The target is a putative acetyltransferase from Bacteroidota.

Target sequence: MGIKRLLNRIQRKIAEYSDSDKKIKYLRKQGMKIGQHCHLETMSFSTEPYLIEIGDHVAIANGTVFITHDGGISCFRDEFPGDDVFGKITIGNNVHIGINCTVLPNTEIGNNCIVGAGSVLRGRYPDDSVIVGNPAKVIMSINTQKFLYRVNPNRLHTEELSDPGKKPIVIKHFTFKKQ

Starting nanobody, numbered sequentially along the chain: AVQLQASGGGFVQPGGSLRLSCAASGFTVSKRIVGWFRQAPGKEREFVSAIEGNGGTLYYADSVKGRFTISRDNSKNTVYLQMNSLRAEDTATYYCARVNTDAYFGNGGLEAFQVWGQGTQVTVSS

All structures and binding outcomes here are computational predictions, not measurements.

## Variant 1: T101F/G108M

T101F/G108M scores below the starting design and is dropped. In the binder's CDR3, T101 rests against target P153, while G108 grazes target V130, V132, I139 and Q145. The variant cannot be placed reliably, so crowding by either larger side chain is only a possible explanation.

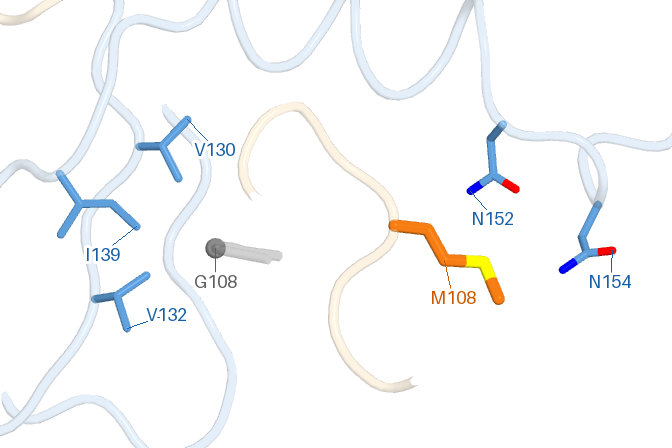
G108M, laid onto the earlier pose, near target V130, V132, I139, N152 and N154, with the old residue gray, the new orange and the target blue. Throughout, dashed lines are the polar contacts of just the one model drawn; a bond that most other predictions lack is treated as absent in the text.

## Variant 2: L110G/A112I

L110G/A112I scores about level with the start, which stays in place. G110 gives up the leucine's contact with target I139, while I112 keeps the alanine's contact with target L148 and adds M140. The pose shifts, rearranging the contacts of binder F105. Hydrophobic gains and losses may roughly cancel.

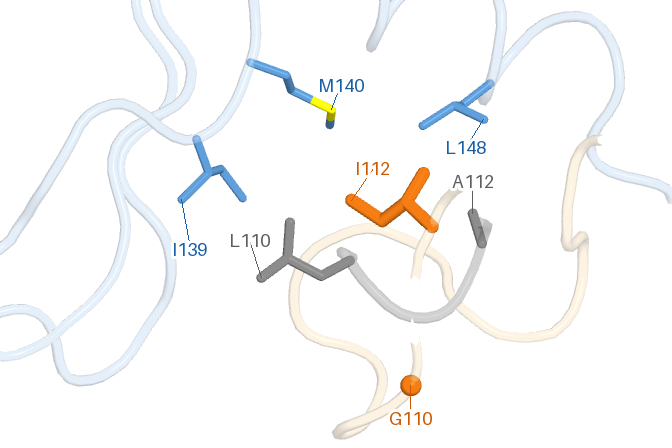
L110G/A112I beside target I139, M140 and L148.

## Variant 3: F105T

F105T outperforms the start in silico and becomes the best design so far. The phenylalanine lies against target L148, V151 and N152, with a backbone hydrogen bond to Q145. Threonine keeps that bond and the L148 contact, and hydrogen-bonds to N152, suggesting that a small polar group suits this helix end.

Elsewhere, binder D62 gains a salt bridge with target K146, binder T101 reaches target V151, and binder G106 gains a backbone hydrogen bond to target Q145.

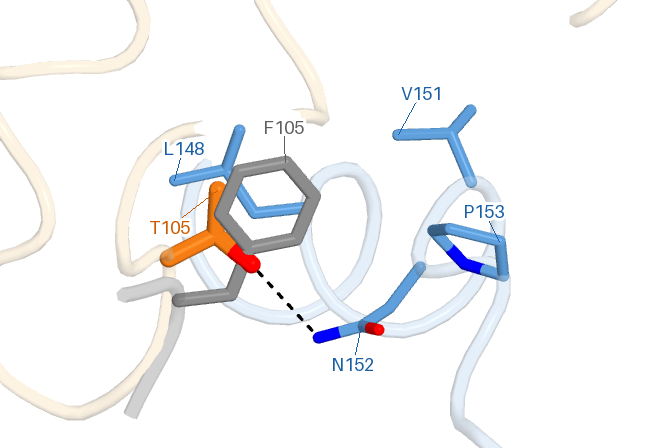
F105T beside target L148, V151, N152 and P153.

## Variant 4: T105V/N107E

T105V/N107E is expected to hurt relative to the best design so far and is not kept. Valine resembles threonine but lacks its hydroxyl, and it touches target Q145 without the former hydrogen bonds to Q145 and N152. Binder position 107 leaves target I114 and G116 to hydrogen-bond with H96, and the pose shifts. The lost bonds may matter, but either mutation could be responsible.

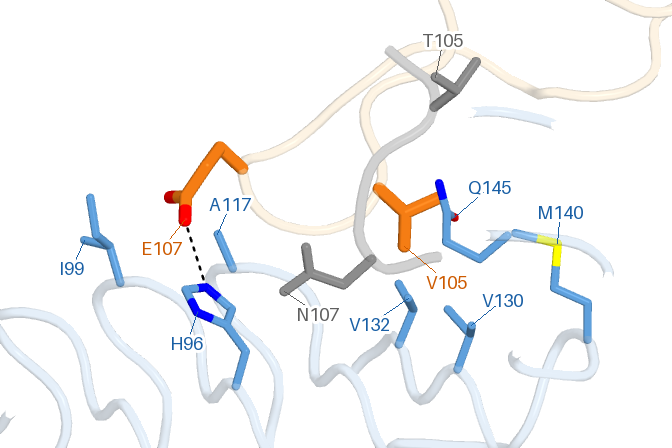
T105V/N107E near target H96, V130, V132 and Q145, with the old binder laid onto the new pose.

## Variant 5: T105Y/G108I

T105Y/G108I scores far below the best design so far and is discarded. No dependable pose emerges. Tyrosine replaces the small side chain bonded to target N152, and isoleucine adds bulk where glycine skims the target, so either could disturb CDR3.

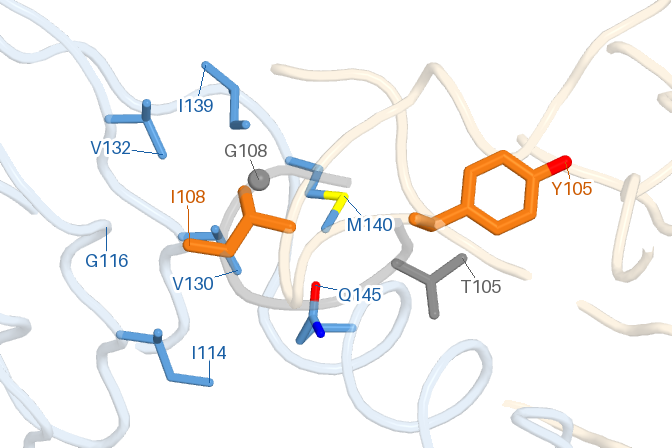
T105Y/G108I with target I114, G116, V130, V132, I139, M140 and Q145.

## Variant 6: T101S/A112S

T101S/A112S is computed to be strongly unfavorable and is set aside. Binder T101 contacts target V151 and P153, and binder A112 brushes target L148. Serines make both positions more polar, which may suit these nonpolar neighbors poorly, but the new pose is too uncertain to tell.

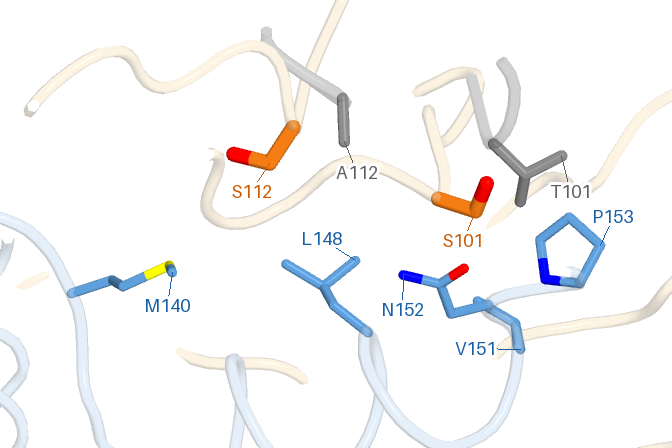
T101S/A112S with target M140, L148, V151, N152 and P153.

## Variant 7: Y59M/V99I

With Y59M/V99I, the nanobody is expected to be a much weaker binder, so F105T remains the only mutation kept. Both original residues lean on target F147, and Y59, in CDR2, also covers target R150 and V151. No reliable placement is found. Losing the aromatic ring or crowding F147 could account for this.

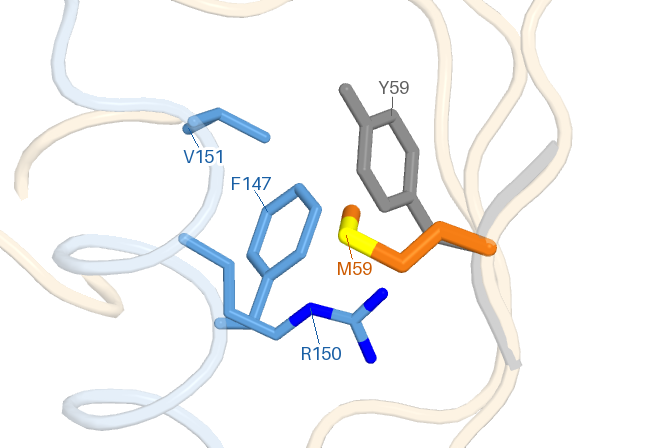
Y59M, laid onto the earlier pose, beside target F147, R150 and V151.

## Variant 8: N107F/G108I

N107F/G108I heavily underperforms the best design so far in silico and is dropped. Binder N107 sits against target I114 and G116, but the new contacts cannot be modelled with confidence. Every replacement of binder G108 so far has left the pose uncertain, hinting that the loop needs glycine's small size or backbone freedom.

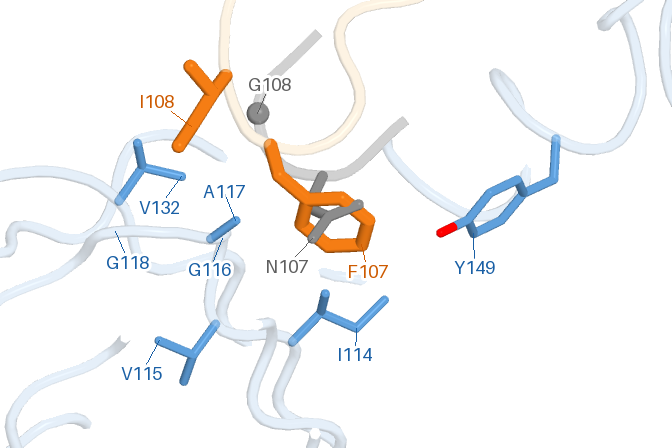
N107F/G108I with target I114 through G118, V132 and Y149.

## Variant 9: N107F/F113L

N107F/F113L scores above the best design so far, and both mutations join F105T. F107 extends the asparagine's contacts with target I114 and G116 to V115, V130 and V132, a patch that plausibly prefers a nonpolar partner. L113 keeps the old ring's contact with target L148 but loses T144. Neither mutation can be credited alone, though the result casts suspicion on G108I in the previous variant.

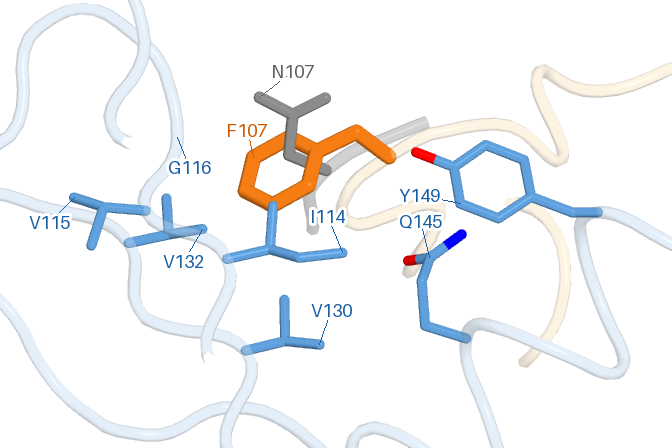
N107F beside target I114, V115, G116, V130 and V132.

## Variant 10: T101P/F107V

T101P/F107V is computed to be favorable, and both mutations are carried forward. P101 sits firmly against target V151, which the threonine by now only grazes. V107 retains just I114 and G116 of the target patch, so broad aromatic coverage appears unnecessary. Binder E44 and Y104 gain contacts with target I139 and L148, respectively. Proline may stiffen CDR3 helpfully, but its effect is not separated from valine's.

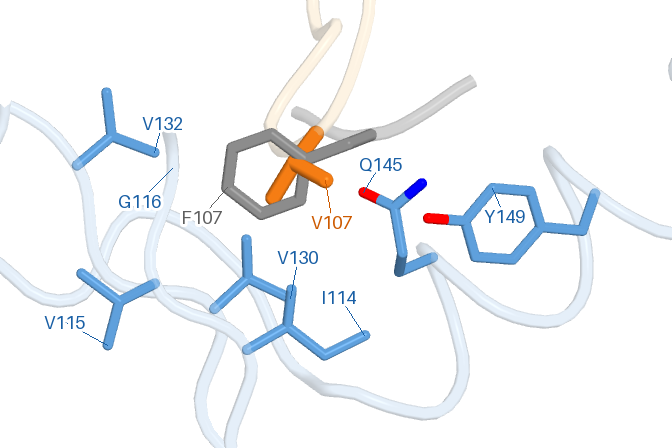
F107V beside target I114, V115, G116, V130 and V132.

## Variant 11: L113Q

L113Q is expected to hurt greatly and is rejected. Leucine presses against target L148, whereas glutamine finds no lasting partner. The pose shifts, binder D62 loses its salt bridge to target K146, and binder Y104 leaves target Q145 and L148. Binder P101 gains contacts with target N152 and P153, evidently too little to compensate. A hydrophobic residue at 113 seems to hold the wider interface in register.

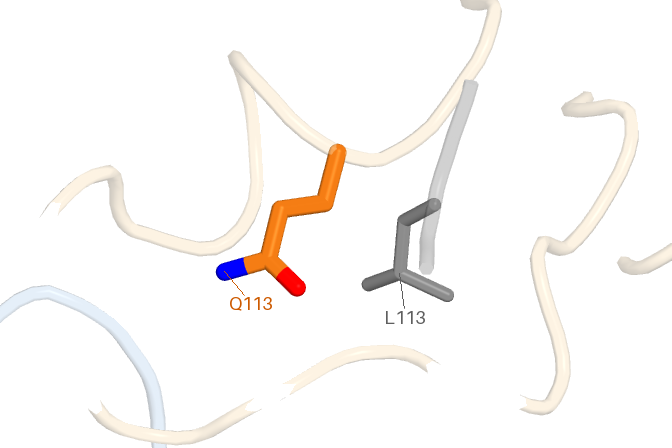
L113Q, with the old binder laid onto the new pose and no target residue close enough to draw.

## Variant 12: Y59T/Y104L

Y59T/Y104L scores far below the best design so far, so both tyrosines stay. The short T59 only skims target F147 and R150 and no longer reaches V151. L104 keeps target L148 and adds N152, but loses the tyrosine's hydrogen bond to Q145. Binder L113 also parts from target L148. Either the reduced helix coverage or the missing bond could explain the drop.

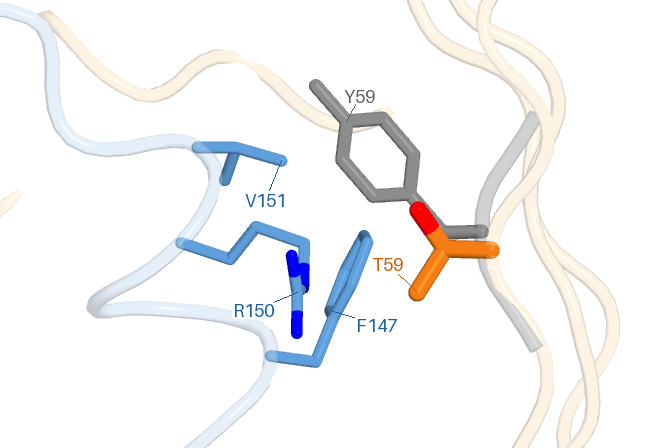
Y59T beside target F147, R150 and V151.

## Variant 13: L113I

L113I is computed to be roughly neutral, and leucine is retained. Both isomers contact target L148. Set against the glutamine result, this suggests that hydrophobicity matters more here than exact shape.

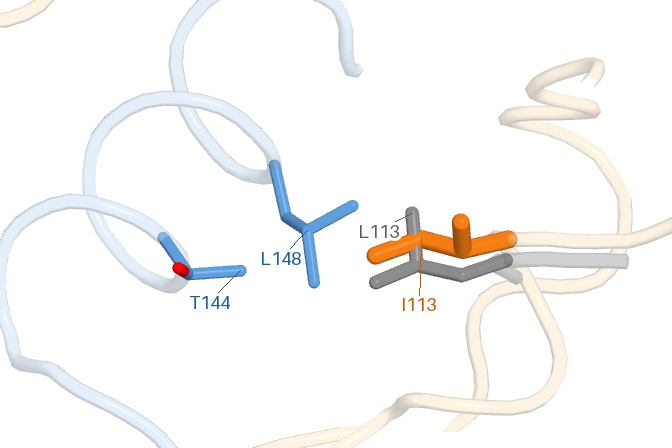
L113I beside target T144 and L148.

## Variant 14: V107I/G109M

V107I/G109M underperforms by a wide margin in silico and is not adopted. I107 keeps target G116 but loses I114. Binder G109 lightly touches target M140, Q145 and L148, while methionine makes no stable contact. The backbone hydrogen bond from binder G108 to target Q145 disappears, as do the contacts of binder E44 and Y104 with target I139 and L148. Added bulk at either position may distort the loop.

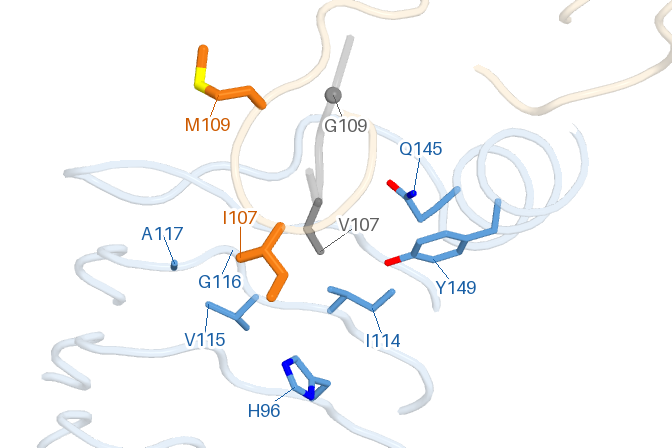
V107I/G109M near target H96, I114, G116, Q145 and Y149.

## Variant 15: G109L

G109L is computed to be highly unfavorable, and glycine stays. Leucine makes fuller contact with target M140, Q145 and L148, but its neighbors lose out: binder Y104 leaves target Q145 and L148, and binder V107 leaves target I114. Glycine probably permits a loop shape worth more than the added packing.

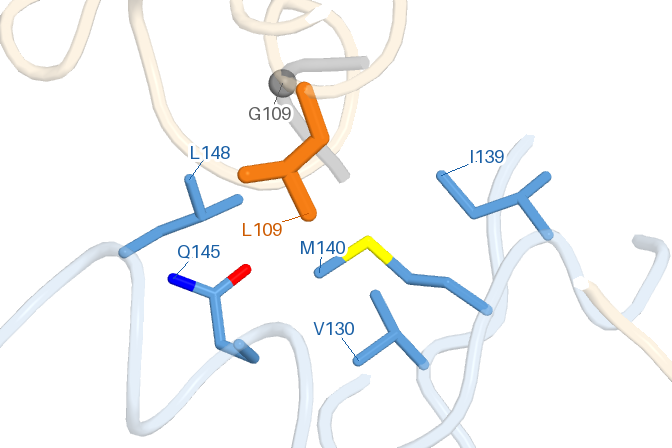
G109L beside target V130, I139, M140, Q145 and L148.

## The final design and the target's preferences

The best design overall is variant 10, which carries T101P/F105T/N107V/F113L and is expected to be a far stronger binder than the start.

Final sequence: AVQLQASGGGFVQPGGSLRLSCAASGFTVSKRIVGWFRQAPGKEREFVSAIEGNGGTLYYADSVKGRFTISRDNSKNTVYLQMNSLRAEDTATYYCARVNPDAYTGVGGLEALQVWGQGTQVTVSS

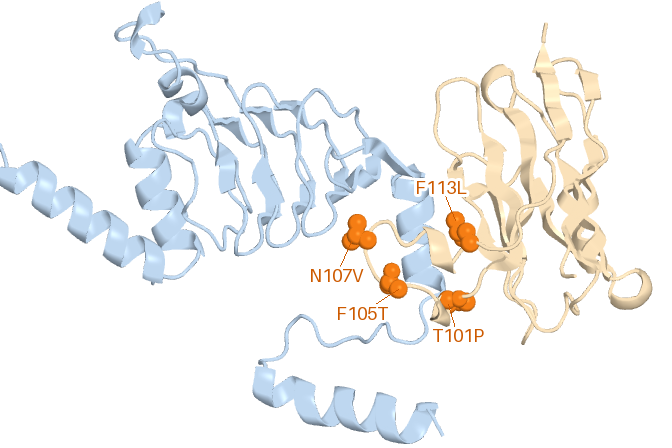
The final complex, with the target pale blue, the binder pale orange and side chains that differ from the start as orange spheres.

The confidently modelled interface centers on the target helix from N143 to V151, where the predictions favor aromatic and aliphatic cover. Binder F47, A50, Y59 and V99 surround target F147, while binder I33, Y59 and P101 meet target V151. At binder position 113, leucine or isoleucine suits target L148. Beside the helix, a nonpolar residue at binder position 107 suits target I114 and G116, and binder E44 and L110 cover target I139 and M140.

The favored polar contacts are binder D62's salt bridge to target K146, binder F47's backbone hydrogen bond to target T144, and hydrogen bonds from binder Y104 and G108 to target Q145. Threonine is favored over phenylalanine at binder position 105, although its bond to target N152 is not among the final design's steady contacts.

The predictions argue most directly against polar glutamine at binder position 113 and bulk at 109. They also suggest keeping binder G108, Y59 and Y104 and avoiding serines at 101 and 112, though that evidence comes only from paired mutations.